A tyrosine on a loop of the target, a tail assembly chaperone, was the landmark of this site: both helices of a 69-residue minibinder and the loop that followed them converged on it.

Target sequence: MSDDLFDGPGSADVINWEDLEKRLLLVQPLELKVGVPTKNYGPKDAIEANVHVLDGPEAGSVYRNGYVFPLVLQGQIKGNIGTGRFNLGRLGKGVPKPGQKPPWTLSEPTEDEKALARKYLASDKFQQNMAAPVAAATAPADDPWSNNSAEPPF

Starting binder sequence: QYYYNPYYYYLNKYLNALHRRLEAALKIAKKRFGAGSEEAKIVEAMLSAVEDQLSKHEDDQPVPASERR

Co-folded model of the target and the binder:
């Protein structure tokens, strides 16, 4: 269809955590976004992040520049904002406080889950996901990706 | 049409700002008085209370960029 419409990041900035329950996620937090407008309850802070899905039916997909609103998830990933580092974990429900819904959390990854993430990070799929294939299809987009803090130190 | 409650709008705006200030205060309290200090524990308790309020509607969705045009 309009070839550029499926590449619209704005339409993909809504992450439905229910669809990702029990999935292994690799999260690259990018920036704290202060006061993001929400539909019913006004502005909320969110962490803008790249969220890669490593297993399940959407394995290999990424939510680029998506917003992470759940507070427990934000607490788990905020230390890596802008560092180029990743947070790895399986998405699940934590223990709720009385009268509250169970919060979304990332569990501590197992060694097998870490190995899967390393394989994904070394894969062509990861490189394709981060290279913004739409921009590469019509024009060079090398500079925005090359200056990201995702460069490994060694 | 989605529902819009101005009480929650201003409350959440205030709580988000307070949350950021308390996180900064906690870093200062931990550095100056230690992570187990009474000063840090007081700030942690305030943070917990603010986070409890903020979490009540955390599954609300962002306004899509297309709806801003």
């Amino acid at each position: 269809m309009s070839d550029d419409l499926f590449d619209g990041p704005g339409s993909a900035d809504v992450i439905n955590w229910e669809d990702l329950e029990k999935r292994l996620l690799l999260v690259q937090p990018l920036e704290l976004k202060v006061g993001v407008p929400t539909k019913n309850y006004g502005p909320k802070d969110a962490i803008e992040a790249n969220v890669h899905v490593l297993d399940g039916p959407e394995a290999g997909s990424v939510y680029r520049n998506g917003y992470v609103f759940p507070l427990v998830l934000q607490g788990q990933i905020k230390g890596n904002i802008g560092t180029g580092r990743f947070n790895l974990g399986r998405l699940g429900k934590g223990v709720p406080k009385p009268g509250q819904k169970p919060p979304w959390t990332l569990s501590e990854p197992t060694e097998d889950e870490k190995a899967l993430a390393r394989k994904y990070l070394a894969s062509d799929k990861f490189q394709q996901n981060m290279a913004a294939p739409v921009a590469a299809a019509t024009a060079p987009a090398d500079d925005p990706w090359s200056n990201n803090s995702a460069e490994p130190p060694f | 049409q989605y529902y819009y409650n101005p009480y929650y709008y201003y409350l959440n705006k205030y709580l988000n700002a307070l949350h950021r200030r308390l996180e900064a205060a906690l870093k200062i309290a931990k550095k100056r008085f230690g992570a187990g200090s009474e000063e840090a524990k007081i700030v942690e308790a305030m943070l917990s209370a603010v986070e409890d309020q903020l979490s009540k509607h955390e599954d609300d969705q962002p306004v899509p960029a297309s709806e801003r045009r």

All structures and outcomes described here were computed, and none was checked by experiment.

That tyrosine, Tyr41, belonged to a target loop running from Val34 to Asp45. The binder's first helix lay along this loop and reached the target's Lys78, while its second helix met the target's Leu71, Lys97 and Gln100. From position 58 onward, the binder's tail ran beside target residues Pro37 to Tyr41. Each round made replacements in the parent, meaning the best binder up to that point.

## Round 1: Glu51 and Ser55

Changing Glu51 to Asp and Ser55 to Asp in the second helix sent computed binding down. Glu51 had rested against the target's Leu71, and Ser55 had hydrogen-bonded to its Gln100. The variant could not be placed reliably, and neither replacement could be singled out. The parent stayed.

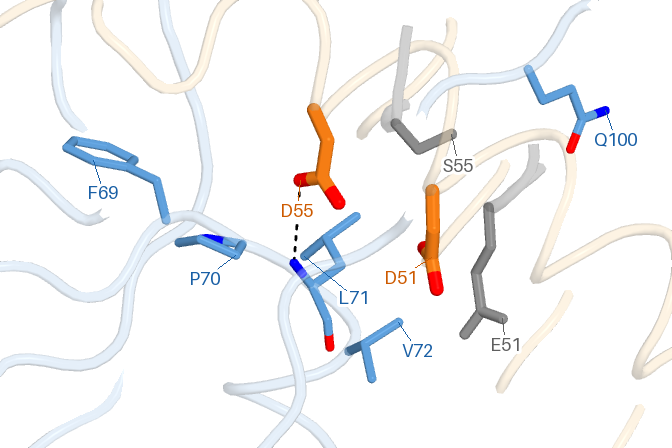
Glu51 to Asp and Ser55 to Asp near target Leu71 and Gln100, with old side chains gray, new ones orange and target residues blue. Only one of the repeated predictions is pictured each time, with dashes for its possible hydrogen bonds; the text counts only contacts that most of the models share.

## Round 2: His19

His19 to Arg, in the first helix, was predicted to be tolerated, with no real gain. The histidine had no steady partner, whereas the longer arginine reached a hydrogen bond with the target's Gln74. The binder also shifted, and its Asn16 lost contact with the target's Lys44, which may have offset the new bond. The replacement was not kept.

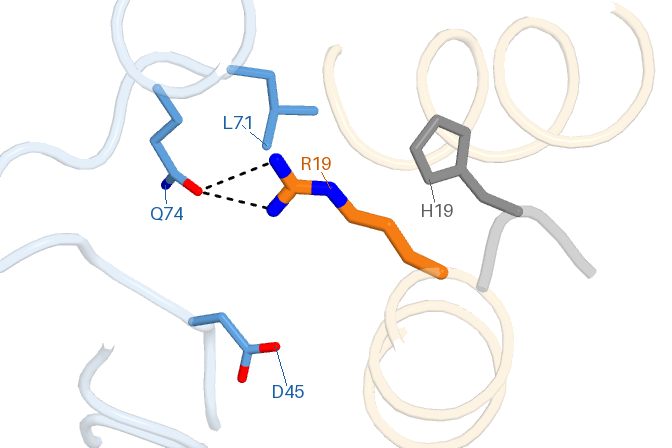
His19 to Arg with target Asp45, Leu71 and Gln74.

## Round 3: Tyr8 and Asp59

Tyr8 to Gln in the first helix and Asp59 to Asn in the tail left computed binding about level. Gln8 only grazed the target's Tyr41, against which the aromatic ring had lain, and neutral Asn59 gave up a salt bridge to the target's Lys101. The binder's Asp52 gained contact with target Gln100. Neither weakened interaction seemed essential in this parent, which remained in place.

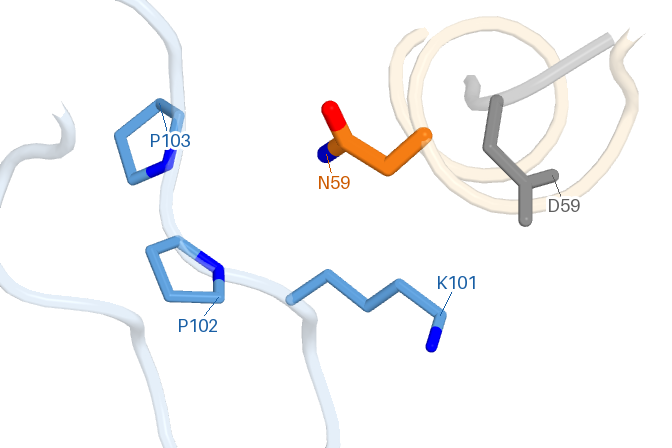
Asp59 to Asn near target Lys101, with the old binder overlaid on the new pose.

## Round 4: Glu23

With Glu23 to Asp in the first helix, the design outperformed the parent in silico. Both acids formed a salt bridge with the target's Lys78, so the contacts did not explain the gain. One possibility is that the shorter aspartate gave up less freedom of motion to make the same pairing. This variant became the parent.

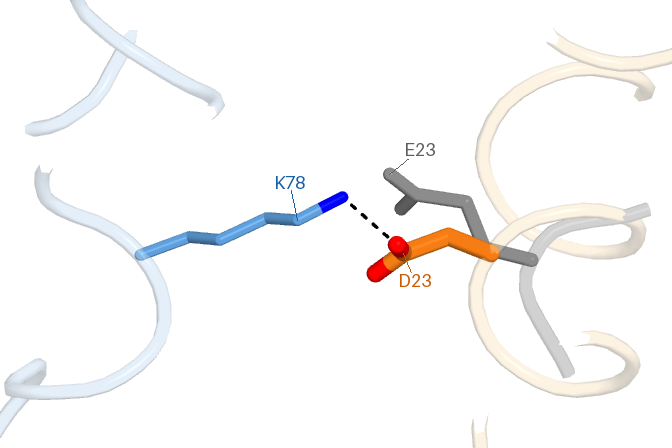
Glu23 to Asp beside target Lys78.

## Round 5: Tyr3 and His19

Tyr3 to His in the opening loop, together with His19 to Arg, gave a better predicted binder. Arg19 lay against the target's Leu71 and hydrogen-bonded to its Gln74, a pairing that suits a long aliphatic stem with a polar tip. His3 lost the tyrosine's faint contact with target Lys39 and Asn40. Elsewhere, the backbone of binder Glu58 gained a hydrogen bond to target Lys44, and binder Leu54 left target Leu71.

Arg19 alone had been neutral in round 2, so the gain may have depended on His3 or the inherited Asp23. Both replacements were carried forward.

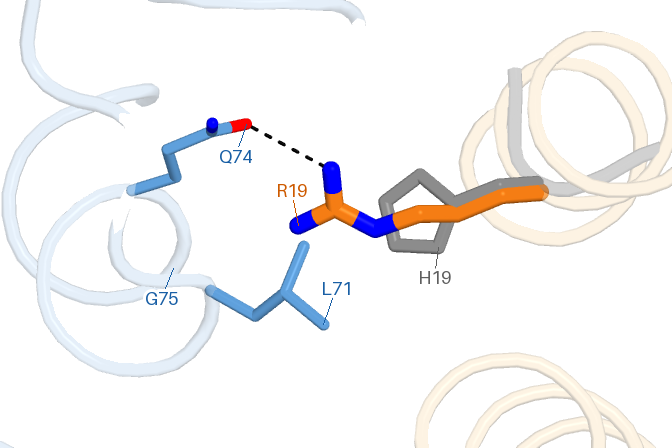
His19 to Arg with target Leu71, Gln74 and Gly75.

## Round 6: Asp59 and Asp60

Computed binding went down sharply with Asp59 to Ser and Asp60 to Ser. In the parent, Asp59 paired with the target's Lys101, while Asp60 nestled against target residues Thr38 to Tyr41, hydrogen-bonding to both side chains and backbone. With these neighbouring acids gone, no dependable binding arrangement emerged, and the variant was dropped.

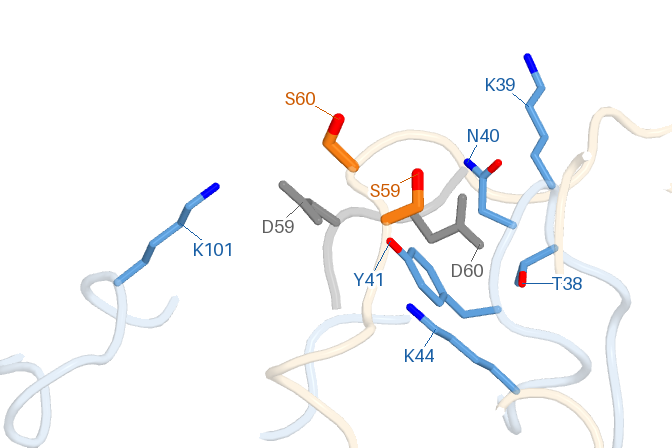
Asp59 to Ser and Asp60 to Ser, overlaid on the parent's pose, with target Thr38 to Tyr41 and Lys101.

## Round 7: Arg20 and Glu58

Arg20 to Phe in the first helix and Glu58 to Ala in the tail were predicted to be severely damaging, and were discarded. Arg20 had formed a salt bridge with the target's Asp45 and touched its Val34. Glu58 had leaned on target Pro70 and hydrogen-bonded to the backbone of target Leu71. Neither nonpolar side chain could supply those polar bonds, a plausible reason why the variant's placement was uncertain.

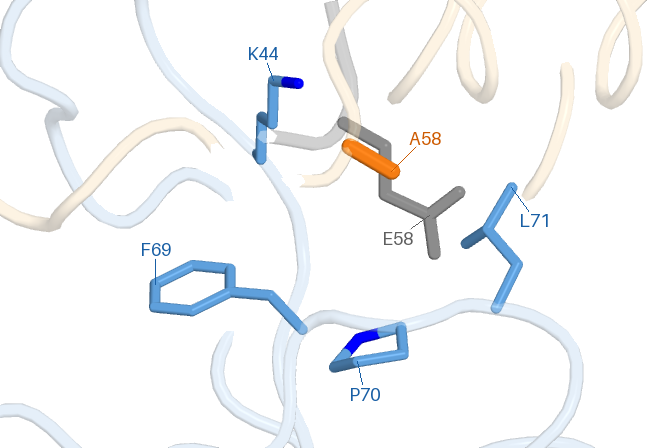
Glu58 to Ala with target Lys44, Phe69, Pro70 and Leu71.

## Round 8: Asp60

On its own, Asp60 to Ser made a far poorer predicted binder. As in round 6, the binder could not be docked with confidence, so this replacement sufficed for a large loss. A carboxylate can accept hydrogen bonds from several directions, here from the target's Thr38 and Asn40 side chains and the backbone of its Lys39 to Tyr41. Serine's short, neutral side chain probably could not do the same. The parent kept Asp60.

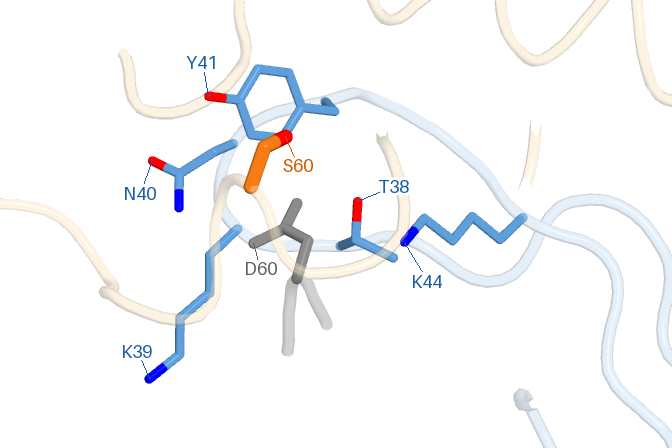
Asp60 to Ser, superimposed on the parent's pose, with target Thr38 to Tyr41 and Lys44.

## Round 9: Asp60 and Ala65

The tail replacements Asp60 to Pro and Ala65 to Lys underperformed in silico. Proline, with no polar side chain, made no steady contact with the target. The binder shifted, its Glu58 lost hydrogen bonds to target Lys44 and Leu71, and its Asp59 parted from target Lys101. Lys65 reached the target's Asp13 where alanine had no lasting partner, but that evidently did not compensate. Neither was retained.

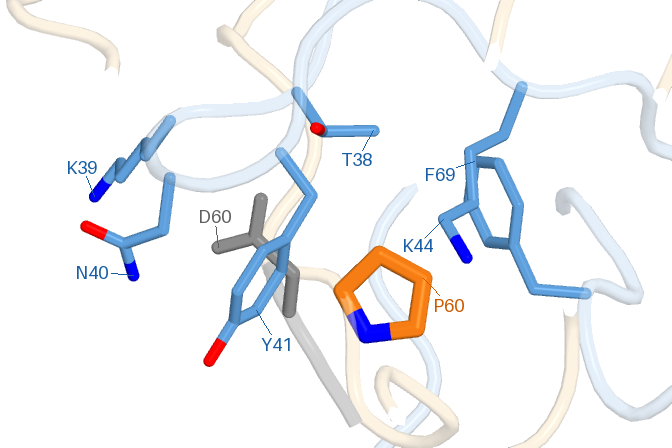
Asp60 to Pro with target Thr38 to Tyr41, Lys44 and Phe69.

## Round 10: Tyr9

Tyr9 to Ser, in the first helix, was expected to hurt binding. The tyrosine had rested on the target's Pro43, while serine only brushed target residues Tyr41 to Pro43. Binder Glu58 also lost its bond to target Lys44, and binder Asp60 its packing against target Lys39. Aromatic rings sit well on proline, and this one may have helped seat the whole loop. Tyr9 stayed.

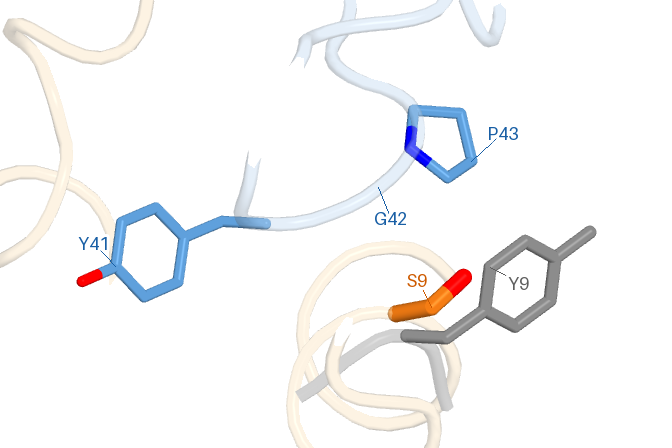
Tyr9 to Ser beside target Tyr41, Gly42 and Pro43.

## Round 11: Ser48 and Asp60

Ser48 to Tyr in the second helix, combined with Asp60 to His, lowered computed binding. Tyr48 lay against the target's Lys97 in place of serine's hydrogen bond. In a shifted pose, His60 left the target's Tyr41 loop for its Trp17, Phe69 and Pro70, while binder Asp59 moved from target Lys101 to Thr38. That neighbouring acid may have partly stood in for Asp60, but the parent was not displaced.

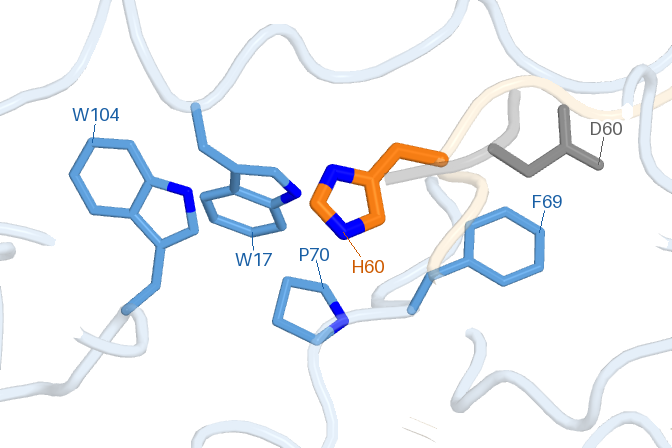
Asp60 to His near target Trp17, Phe69 and Pro70, with the old binder overlaid on the new pose.

## Round 12: Arg19 and Arg68

A much poorer predicted binder resulted from Arg19 to Val and Arg68 to Ile. Arg19 had engaged the target's Leu71 and Gln74, and Arg68, near the tail's end, had touched its Pro37. Short, branched side chains lack arginine's reach and hydrogen bonding, but with no trustworthy pose and no separate tests, the loss could not be apportioned. Both arginines were kept.

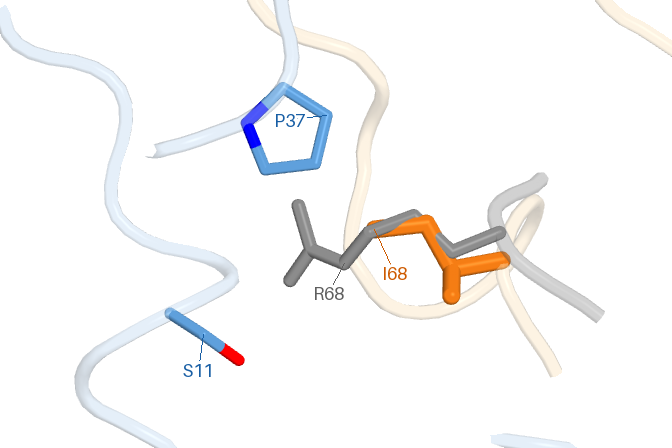
Arg68 to Ile, overlaid on the parent's pose, with target Ser11 and Pro37.

## Round 13: Ser55 and Pro64

Ser55 to Asn in the second helix and Pro64 to Gln in the tail were predicted to be damaging. Both positions made only glancing contacts before and after. The binder moved, however, and its Tyr2, Asp60 and Gln61 no longer nestled against the target's Lys39. Proline's rigidity may have helped shape the tail, though Asn55 could also have been responsible. The pair was set aside.

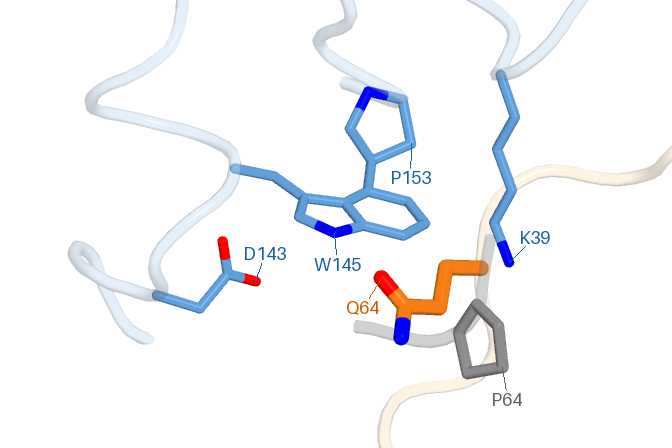
Pro64 to Gln with target Lys39, Asp143, Trp145 and Pro153.

## Round 14: Asp23 and Ser55

Asp23 to Glu with Ser55 to Asn underperformed the parent by a wide margin in silico, and was rejected. Asp23 had held the target's Lys78, and Ser55 had only skimmed its Leu71 and Gln100. The variant's pose was too uncertain to read. The direction agreed with round 4, which this reversed, but the contacts did not explain the size of the drop.

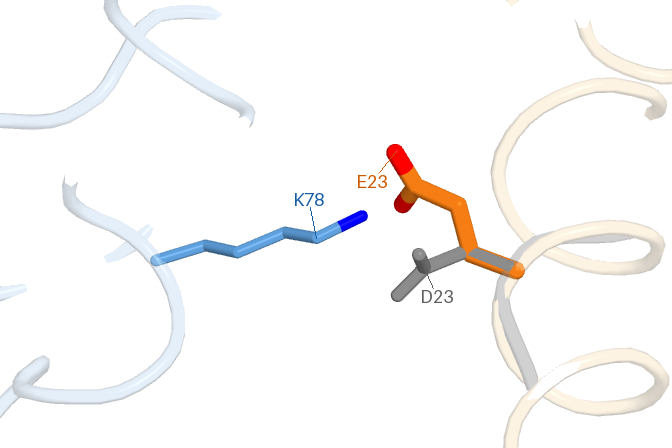
Asp23 to Glu, superimposed on the parent's pose, beside target Lys78.

## Round 15: His57 and Arg69

His57 to Tyr at the end of the second helix and Arg69 to Ile at the binder's C-terminus drove computed binding up substantially. Tyr57 kept the histidine's contact with target Tyr41 and its backbone hydrogen bond to target Lys44, while position 69 had no steady partner in either form. Binder Tyr4 gained contact with target Tyr41, and binder Glu58 with Leu71. Meanwhile, binder Asn12 lost its bond to the target's Tyr41 backbone, and binder Asp60 its packing against target Lys39.

A fuller aromatic enclosure of the target's tyrosine is a plausible explanation, but neither replacement was tested alone. Both entered the new parent.

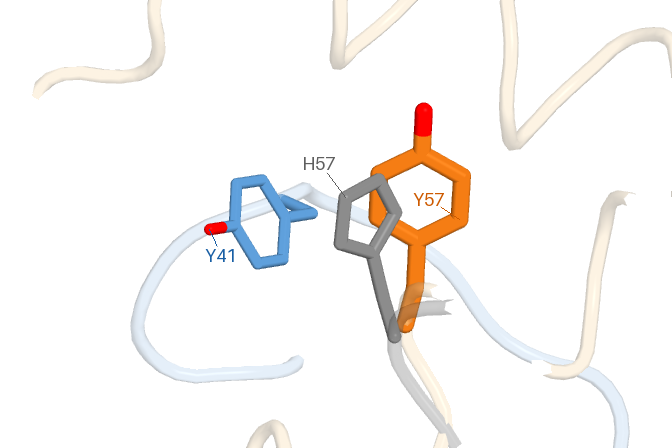
His57 to Tyr beside target Tyr41, with the old binder overlaid on the new pose.

## Round 16: Asn16 and Val63

Asn16 to Val in the first helix and Val63 to Met in the tail were expected to hurt binding badly. Asn16 had hydrogen-bonded to the backbone of the target's Pro43 and Asp45, which a valine side chain cannot do. Val63 had paired backbone to backbone with target Pro37, an extended arrangement that valine tends to favor. Either change might explain why the variant found no convincing pose, and the parent stood.

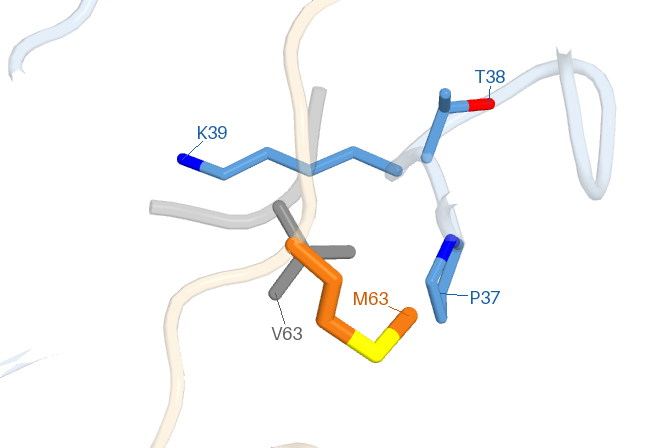
Val63 to Met with target Pro37, Thr38 and Lys39.

## Round 17: Tyr10 and Ile28

Tyr10 to Phe and Ile28 to Leu, both in the first helix, left computed binding essentially unchanged. Neither position engaged the target consistently before or after, and both replacements were chemically conservative. They were not carried forward.

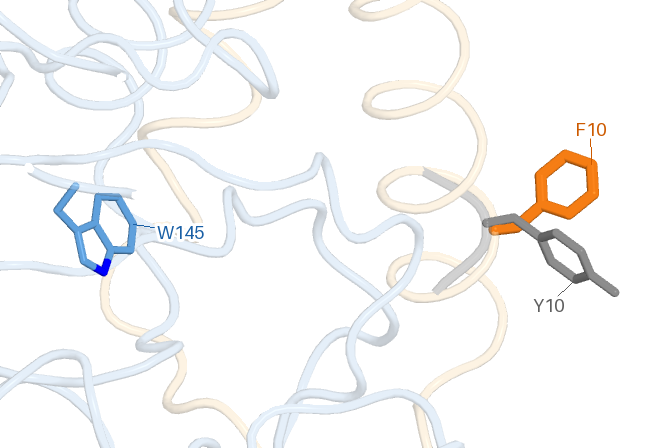
Tyr10 to Phe with target Trp145.

## Round 18: Asp59

Asp59 to Leu was predicted to be highly damaging. The salt bridge to the target's Lys101 gave way to a faint contact with its Lys44, the binder shifted, and binder Arg68 lost a salt bridge to target Asp13. Loss of charge seems an incomplete explanation, since asparagine had been tolerated in round 3, albeit in an earlier parent and alongside another replacement. A hydrophobic side chain may have unsettled this polar stretch of tail. Asp59 was retained.

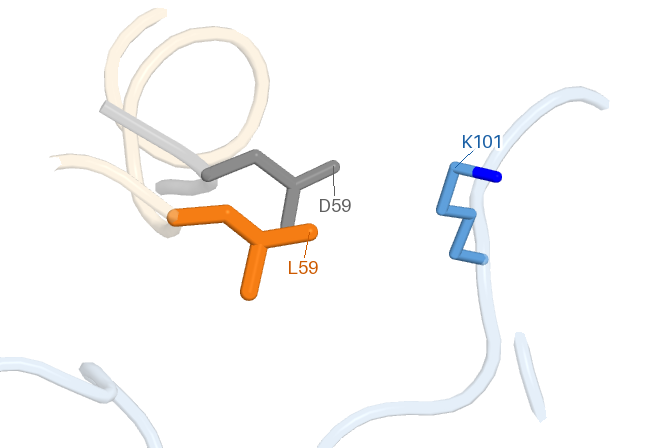
Asp59 to Leu beside target Lys101.

## Round 19: Pro62 and Arg68

With Pro62 to Ile and Arg68 to Ala in the tail, computed binding fell steeply. Pro62 had sat against the target's Phe69, and Arg68 had paired with its Asp13 while touching its Pro37. The variant had no reliable placement, perhaps because the tail lost both a rigid residue and a charged tether. The parent stayed as it was.

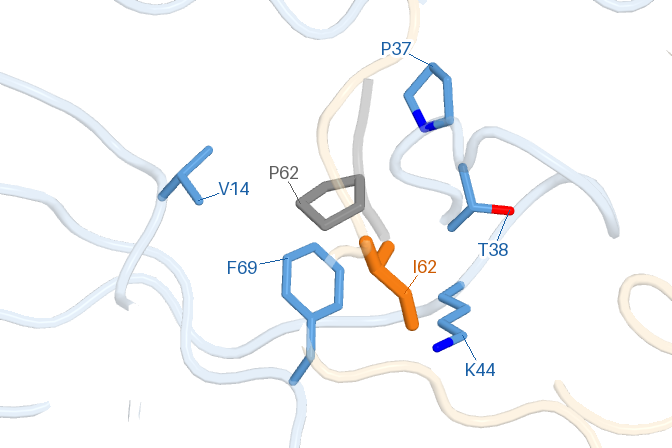
Pro62 to Ile, overlaid on the parent's pose, with target Val14, Pro37 and Phe69.

## The final design

The best design came from round 15 and was a far better predicted binder than the start, with a confidently modelled interface. It carried Tyr3 to His, His19 to Arg, Glu23 to Asp, His57 to Tyr and Arg69 to Ile.

Final binder sequence: QYHYNPYYYYLNKYLNALRRRLDAALKIAKKRFGAGSEEAKIVEAMLSAVEDQLSKYEDDQPVPASERI

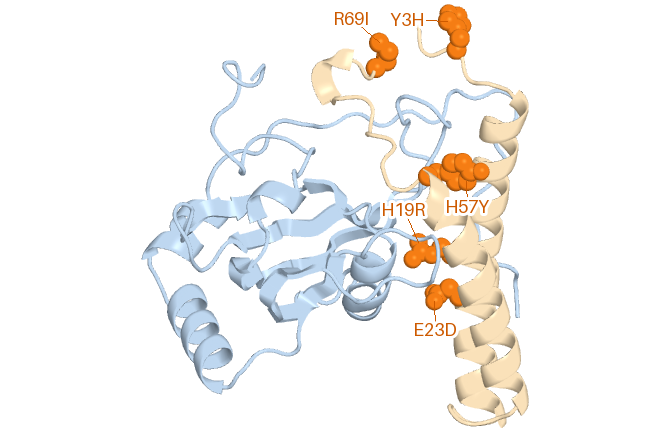
The final complex, with the target pale blue, the binder pale orange and side chains that differ from the start shown as orange spheres.

## What the predictions favored

The predictions favored a binder that held the target's Tyr41 loop with both hydrogen bonds and aromatic rings. The clearest requirement was the binder's Asp60, whose carboxylate fitted the loop's donors: every variant with serine, proline or histidine there fared worse. Binder Tyr4, Tyr8 and Tyr57 surrounded target Tyr41, although glutamine was tolerated at position 8, and Tyr9 was preferred to serine over target Pro43. Binder Asn16 and Val63 bonded to the loop's backbone, Glu58 to the backbone of target Leu71, and Pro62 met target Phe69, but the case for keeping these came only from paired replacements.

Around that core, the favored design matched the target's charges. Binder position 23 did better with aspartate than glutamate opposite target Lys78. Binder Asp52 and Asp59 faced target Lys97 and Lys101, while binder Arg20 and Arg68 faced target Asp45 and Asp13. The binder's long, polar Arg19 spanned target Leu71 and Gln74, though it brought no gain when tested alone.

The predictions argued against removing the binder's acid at 60, shrinking its ring at 9 to a small side chain or putting leucine at 59. More tentatively, they disfavored trading its hydrogen-bonding interface residues for nonpolar ones, or replacing the prolines of its tail.